Mutating an antibody Fv against an InsJ-like helix-turn-helix protein

The starting design was an antibody Fv that sat against a helical patch, and the loop following it, on the insertion element IS150 protein InsJ-like helix-turn-helix domain-containing protein from Penicillium.

Target sequence: MARNAVDIKARIIVLALKANGSSQAEIIELTGLSKSTIKRICARAVRQGFDPEKRPIEISDSHLVEGTSADEASPKKQQNPVEPKPEHDSE

Starting design: VH: EVQLQQSGTVLARPGTSVKMSCKASGYTLTSYGIHWVKQRPGQGLEWIGSIYIGWDGANYKQKFKGKAKLTAVTSASTAYMEVNSLTNEDSAVYYCTRRLGDIPAAYWGQGTLVTVSA VL: DIQMTQTTSSLSASLGDRVTIGCRASQDIKNSLNWYQQKPDGAVRLLIYYTSNLHSGVPSRFSGSGSGTHFSLTISNLEQEDIGTYFCHQSYTIVETFGSGTKLEIK

The two are predicted to dock like this:
């Protein structure tokens, strides 16, 4: 299960190809990603401010977040203990 | 030469919905955004939201979230806006616009007049 | 959302005059300020983009200036065709904003 495992370089390639007019089939072939993964990457980028019409194409870190970005050496401290989300579980 | 052709005048009753269209011609199907703008009689221009043809994401001004829904059909080069739960406050001319590269709202449709009355 | 303020709601001037229309943003928008003209029949066109760039086909008597939070549109040698309402617009943020407009009448 490759959740959050899509390489950031692959995500950049998806955005650039689609913004340049590549078909979904071409993007699938070139990246090996599923249709649903490509759609999710693109929709999230637009919601985070990616502008597909910008030239030169401009991609920022916020455009590349895919569900969770917690995997970069981020601070393991912050609001830790009160990480109050007791796994929504029991209510 | 880019042209934006909008659907015709709508006469609607309160509580119903309207779906209007904006068809783009004169350009290829690439990464093009369509923005929507509202103007009530005698009032200024108010940005509603934007959608990119071929993409699943849309952006909205807060007051229009849940009120307006932007969609598009890529093969027809057509963007749509649906406004639900109509009230008199929704009586307006609605424009669609398109950027030219980095140039904001370089092209404007002719507007769609929506009149909401009992 | 960024608020765009045009404190002058209407302006009356004579043919040949120079007029200046101001626009203020509630926060720094750099140079992402654009100007649009709406004719009395409702047609809207772009005049100036990114503060000072004249759009293709727009007469050179239109000019824009400013930066940050204070911007202006200047129309030199007013002509009858300049009647209409002028809107500033910020495109700095994803949610865009128009000013309330300044109506220009020729007396």
């Amino acid at each position: 299960m490759a959740r959050n495992a899509v390489d950031i370089k692959a995500r950049i390639i998806v955005l650039a190809l689609k913004a340049n007019g590549s078909s979904q089939a071409e993007i699938i072939e070139l990246t090996g990603l599923s249709k649903s993964t490509i759609k999710r990457i693109c929709a999230r980028a637009v919601r985070q401010g990616f502008d597909p019409e910008k030239r030169p194409i401009e991609i920022s870190d916020s455009h590349l977040v895919e569900g969770t970005s917690a995997d970069e050496a981020s601070p393991k401290k912050q609001q830790n203990p009160v990480e109050p989300k007791p796994e929504h579980d029991s209510e | 030469e880019v042209q934006l052709q909008q659907s015709g005048t709508v006469l609607a009753r309160p509580g119903t919905s309207v779906k209007m269209s904006c068809k783009a011609s004169g350009y290829t199907l690439t990464s093009y955004g369509i923005h929507w703008v509202k103007q009530r009689p005698g009032q200024g221009l108010e940005w509603i939201g934007s959608i990119y043809i071929g993409w699943d994401g849309a952006n909205y001004k807060q007051k229009f979230k849940g009120k307006a829904k932007l969609t598009a059909v890529t093969s027809a080069s057509t963007a749509y806006m649906e406004v639900n739960s109509l009230t008199n406050e929704d009586s307006a001319v609605y424009y669609c616009t398109r950027r030219l590269g980095d140039i904001p709202a370089a092209y404007w449709g002719q507007g769609t007049l929506v009149t909401v009355s009992a | 959302d960024i608020q765009m303020t045009q404190t002058t709601s209407s302006l009356s001037a004579s043919l040949g005059d120079r007029v200046t229309i101001g626009c203020r943003a509630s926060q720094d928008i750099k140079n992402s300020l654009n100007w649009y003209q709406q004719k009395p029949d409702g047609a809207v066109r772009l005049l100036i983009y990114y503060t000072s760039n004249l759009h293709s086909g727009v007469p050179s008597r239109f000019s824009g200036s400013g930066s940050g939070t204070h911007f202006s549109l200047t129309i030199s040698n007013l002509e009858q065709e300049d009647i209409g309402t002028y809107f500033c617009h910020q495109s700095y943020t994803i949610v865009e904003t128009f000013g309330s407009g300044t109506k220009l009448e020729i007396k």

Every structure and outcome here is a computed prediction, with no measurements behind it. HC and LC mark the binder's heavy and light chains, numbered sequentially along each chain.

HC W55 in CDR-H2 lay against target L15, K18, A19, C42, V46, F50 and P52, and HC G54 made a backbone hydrogen bond to target K18. HC Y52 hydrogen-bonded to target D51 and rested on P52 and E53. HC R99 formed salt bridges with target D51 and E53, and HC G33 added a backbone hydrogen bond to the latter. HC D102 paired with target K54, while LC I94 leaned on target G49. Each candidate was built from and compared with the best design so far, the parent sequence.

1. HC G57A added a methyl group to a CDR-H2 glycine that only grazed target A43 and V46. My read on the prediction: probably a gain in affinity. The alanine settled against both residues, the pose shifted, and LC I94 picked up contact with target K77. The methyl likely filled a small hydrophobic gap beside the helix, and the mutation was carried forward.

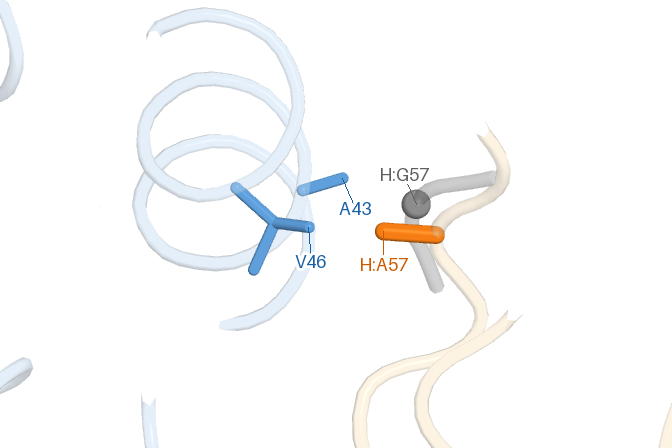
HC G57A beside target A43 and V46, with the old side chain in gray, the new one in orange and target residues in blue. The close-ups each come from a single predicted structure, whose polar contacts are dashed; the text goes by what most predictions agree on, which may be fewer bonds.

2. HC A58F and HC R98H changed an alanine that brushed target R47 and a CDR-H3 arginine that, in the new parent sequence, formed a salt bridge with target E53. The short version: likely worse binding, as modelled. No reliable pose emerged. Either the added bulk or histidine's mostly neutral side chain could have been responsible.

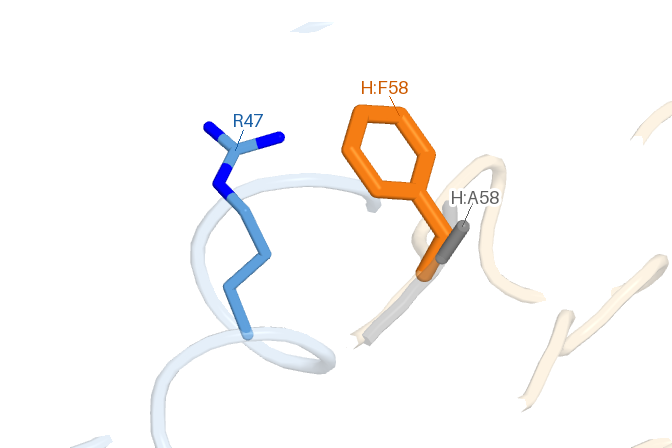
HC A58F with target R47.

3. HC R98E reversed the charge of that same arginine paired with target E53. Its predicted standing against the parent sequence: far behind. The complex could not be placed with confidence, but repulsion seems a reasonable explanation, since the mutation put a carboxylate near an acidic stretch of the target.

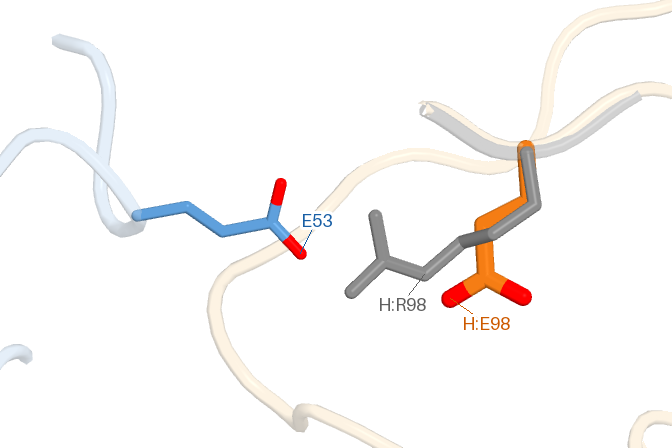
HC R98E with target E53.

4. HC W55Y and LC S91Y replaced the tryptophan spanning the target's largely nonpolar patch and a CDR-L3 serine that skimmed target K77. Flag on this pair: a possible large loss in predicted affinity. There was no dependable pose to inspect. Tyrosine is smaller and more polar than tryptophan and may have covered the patch poorly, though the LC mutation could also have contributed.

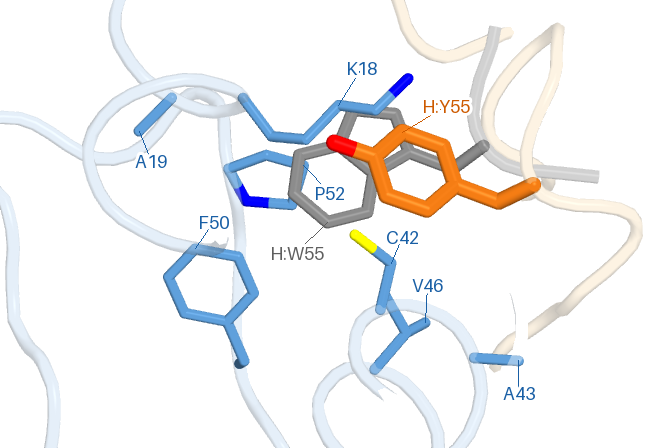
HC W55Y among target K18, A19, C42, A43, V46, F50 and P52.

5. HC N59Q lengthened a CDR-H2 amide that lightly touched target V46 and R47. This candidate's computed affinity for the target decreased sharply, and its binding geometry was left uncertain. The faint original contacts do not explain so large an effect from one extra methylene.

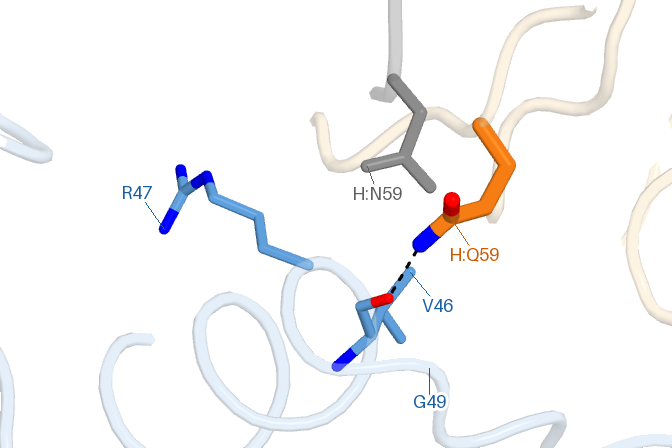
HC N59Q near target V46, R47 and G49.

6. HC R98K swapped the arginine bridging to target E53 for another positive residue. Verdict on predicted binding: neutral, so the parent sequence stayed. The pose shifted and the lysine held no consistent target contact, suggesting that this salt bridge was dispensable. Taken with the histidine and glutamate candidates, that points to positive charge mattering more here than a direct contact.

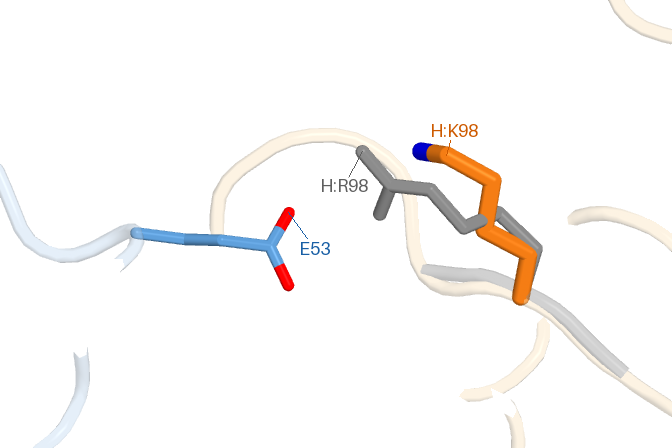
HC R98K with target E53.

7. HC W55F put a single ring in place of the indole that touched target L15, K18, A19, C42, V46, F50 and P52. Here's my read: probably a large loss in modelled affinity. No trustworthy pose was found. As a lone mutation, it showed that aromatic character was not enough, and the patch probably needed the breadth of tryptophan's two fused rings.

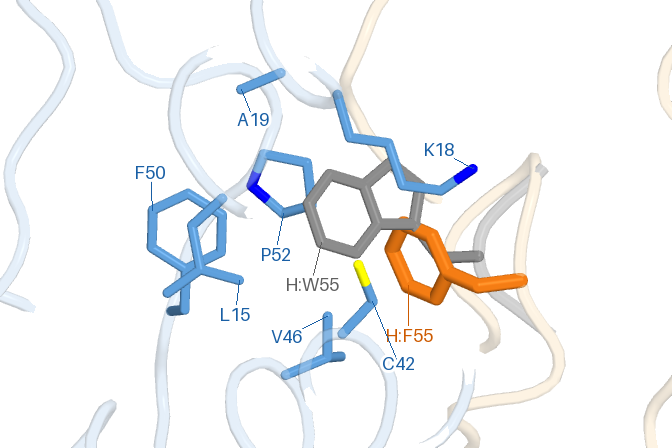
HC W55F among target L15, K18, A19, C42, V46, F50 and P52.

8. HC G54D came with LC Y92I. The glycine had a backbone hydrogen bond to target K18, while the tyrosine lay against target K76 and Q79 and bonded backbone to backbone with K77. In short: likely much better binding, by prediction. In a different pose, HC D54 kept the hydrogen bond and added a salt bridge to target K18, while LC I92 gave up the tyrosine's contacts and just grazed target K54. The new charge pair is an appealing explanation, but neither mutation was tried alone. Both joined the parent sequence.

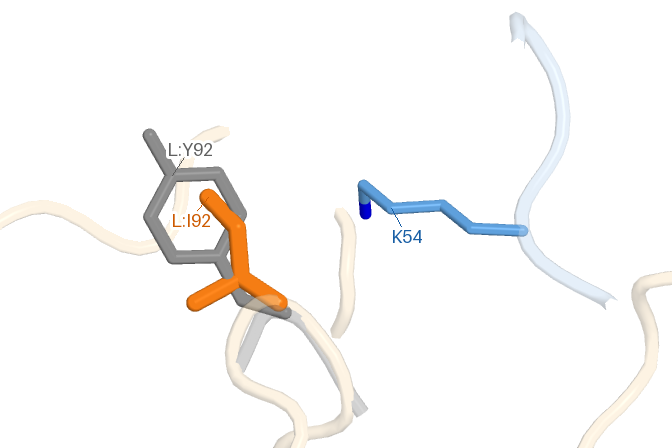
LC Y92I with target K54.

9. HC A58Y and LC S91M enlarged two residues with only glancing contacts, the alanine to target V46, R47 and E87 and the serine to target K54. Against the parent sequence, this set was predicted to underperform badly. It yielded no reliable pose. Crowding at the edge of the interface is plausible, but I cannot assign it to either position.

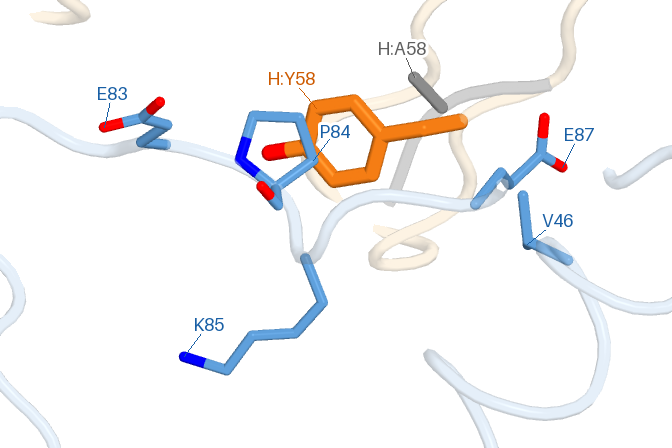
HC A58Y with target V46, E83, P84, K85 and E87.

10. HC Y52F and HC A58R changed a tyrosine that hydrogen-bonded to target D51 and rested on V46, P52 and E53, plus the alanine skimming target V46, R47 and E87. Flag on these two: a possible steep drop in computed affinity. The pose was unresolved. Phenylalanine lacks the hydroxyl for that bond, and arginine might have been repelled by target R47, so either could have hurt.

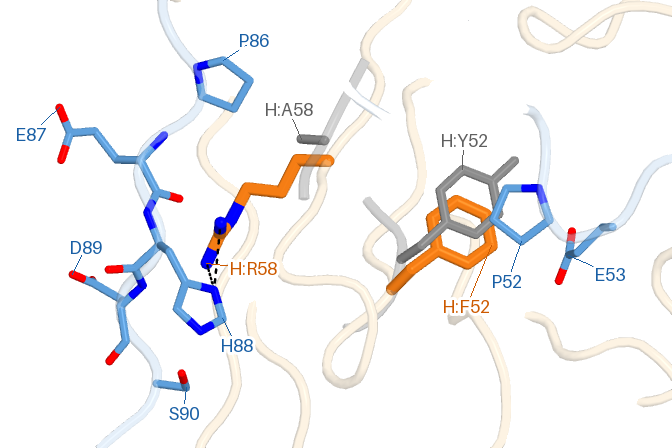
HC Y52F and HC A58R with target P52, E53 and P86 through S90.

11. HC D54I and LC I92D replaced the aspartate paired with target K18 and the isoleucine that brushed target K54. Predicted affinity fell a long way, and no convincing pose remained. Isoleucine cannot form the salt bridge to target K18, which may account for the loss, although the new LC acid could also have been unwelcome near the target's acidic loop.

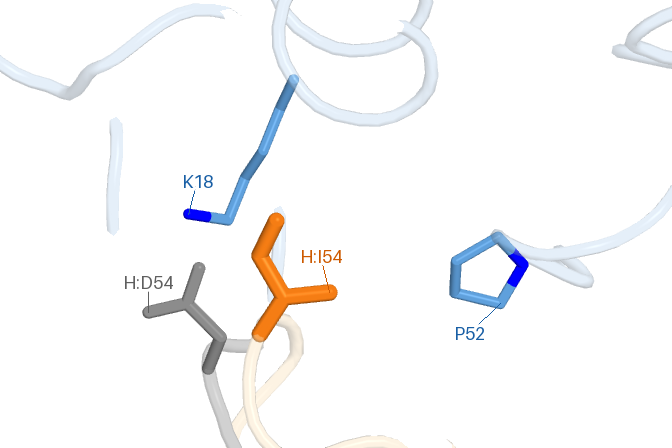
HC D54I with target K18 and P52.

12. LC S91G removed a small side chain that scarcely reached target K54. The computed verdict: neutral, and the mutation was not kept. The pose shifted, with the glycine making no lasting contact. The serine had apparently contributed little.

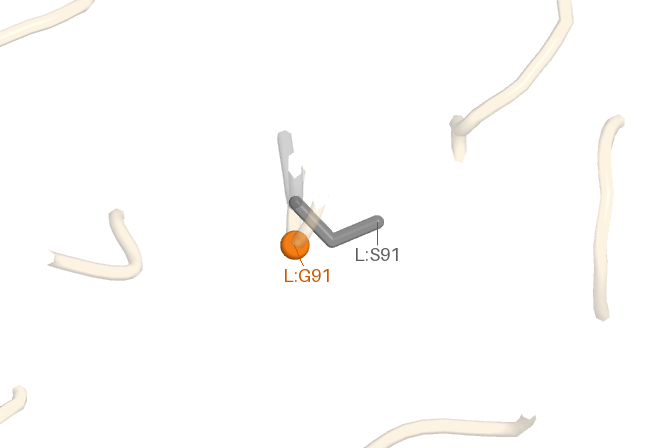
LC S91G, with no target residue close enough to be drawn.

13. HC A58S and HC D102N added a hydroxyl to the alanine near target V46, R47 and E87 and neutralized a CDR-H3 aspartate that by then only grazed target E53. I read the prediction as a probable large loss in affinity. In a shifted pose, the serine had no stable target contact and the asparagine lay against target R55. Those modest contact changes do not account for the size of the loss.

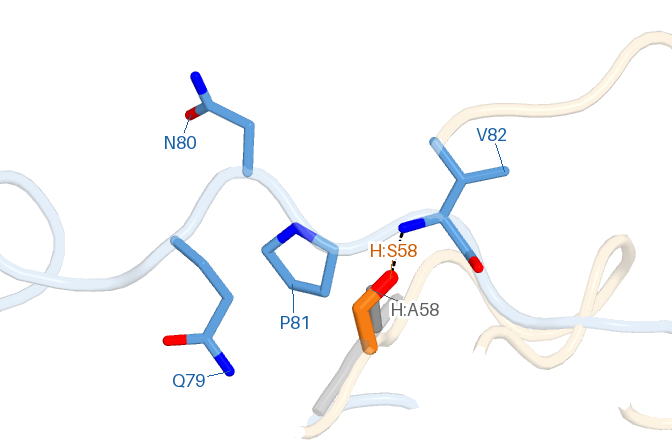
HC A58S with target Q79, N80, P81 and V82.

14. HC R99S and LC S91K removed the arginine that bridged target D51 and E53 and put a lysine in place of the serine skimming target K54. The short version for this pair: likely better predicted binding. The pose shifted, HC S99 hydrogen-bonded to target E53, and LC K91 formed a salt bridge with target D51. Giving each acid its own partner may have suited the loop better than sharing one arginine. The two mutations were carried forward together.

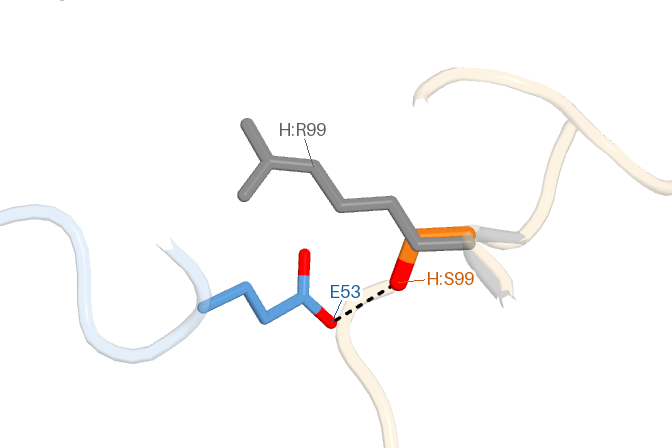
HC R99S with target E53.

15. HC S99K and LC K91D changed those new partners of target E53 and D51, respectively. Modelled standing of this set: far below the parent sequence. With the pose shifted, HC K99 lay against target E53 and formed a salt bridge with it, but LC D91 lost the bridge to target D51 and only brushed K54. I suspect the new ion pair could not offset turning target D51's partner into a like charge.

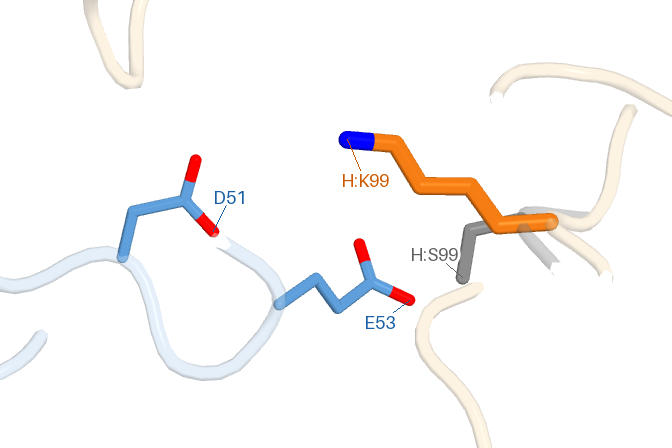
HC S99K with target D51 and E53.

16. HC T28V and HC D54E altered a CDR-H1 threonine with no regular target contact and lengthened the aspartate paired with target K18. Flag on this candidate: a possible loss in predicted affinity. The pose shifted and the valine remained out of steady contact. The glutamate kept the backbone hydrogen bond to target K18 but lost the salt bridge, suggesting that reach mattered as well as charge, though an indirect effect of the valine cannot be excluded.

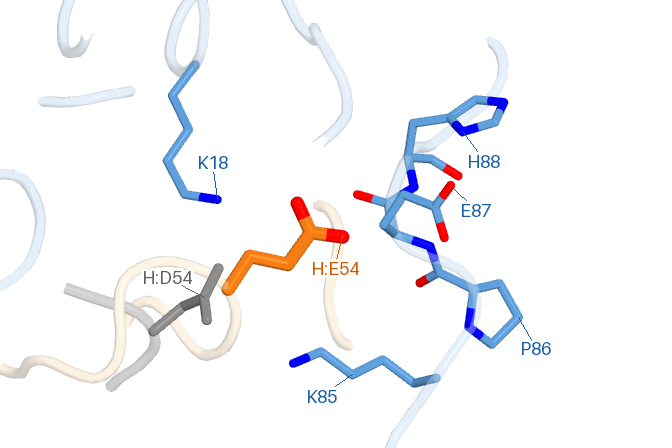
HC D54E with target K18 and K85 through H88.

17. HC G33Y and HC D102N replaced the CDR-H1 glycine whose backbone bonded to target E53 and the aspartate now resting on target R55. The candidate's expected affinity decreased greatly. It gave no dependable pose. A tyrosine ring may have blocked the close approach of the target loop, but HC D102N had also appeared in an earlier losing pair, so the cause stayed open.

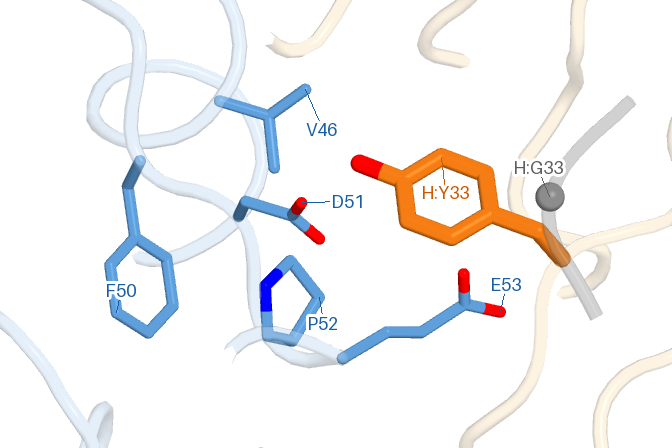
HC G33Y with target V46, F50, D51, P52 and E53.

18. HC A58I and HC D102T put beta-branched residues in place of the alanine grazing target V46 and R47 and the aspartate against target R55. Predicted verdict: a large loss. No pose was firm enough to interpret. Branching could have distorted either CDR, or the aspartate's charge may have been useful near target K54 and R55.

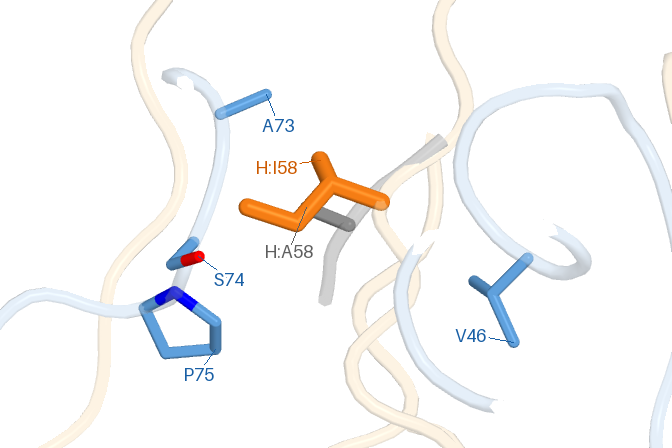
HC A58I with target V46, A73, S74 and P75.

The best design overall was candidate 14, carrying HC G54D, HC G57A, HC R99S, LC S91K and LC Y92I. It was predicted to bind far better than the starting design, and its interface was modelled with confidence.

Final design: VH: EVQLQQSGTVLARPGTSVKMSCKASGYTLTSYGIHWVKQRPGQGLEWIGSIYIDWDAANYKQKFKGKAKLTAVTSASTAYMEVNSLTNEDSAVYYCTRSLGDIPAAYWGQGTLVTVSA VL: DIQMTQTTSSLSASLGDRVTIGCRASQDIKNSLNWYQQKPDGAVRLLIYYTSNLHSGVPSRFSGSGSGTHFSLTISNLEQEDIGTYFCHQKITIVETFGSGTKLEIK

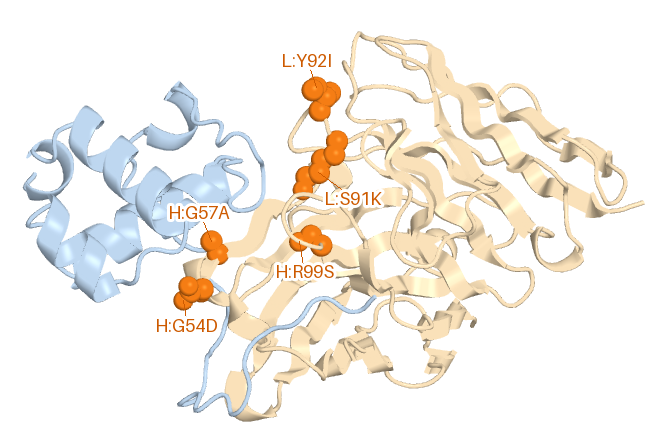
The whole final complex, with the target in pale blue, the binder in pale orange and side chains that differ from the start as orange spheres.

On this target's helical patch, the predictions favor a closely fitted CDR-H2. That means tryptophan at HC 55 across target K18, A19, C42, V46, F50 and P52, alanine at HC 57 against target A43 and V46, and asparagine at HC 59, which ended up hydrogen-bonded to the backbone of target V46. Single mutations support all three choices. Paired mutations also point to a short acid at HC 54 for target K18 and to keeping HC Y52 over target P52 and E53.

Along the target loop, they favor a separate partner for each acid: lysine at LC 91 for target D51, and serine at HC 99 plus the backbone of HC G33 for target E53, with a positive residue retained at HC 98. LC I94 against target G49 and D51, the backbone hydrogen bond from LC I92 to target K54, and HC D102 against target R55 complete the interface.

The predictions argue against a smaller ring at HC 55, a longer amide at HC 59 and an acid at HC 98. Less certainly, they disfavor an acid at LC 91 and bulk at HC 33. Every candidate that changed HC A58 or HC D102 also fell behind, always alongside a second mutation, so the cautious choice is to leave both alone.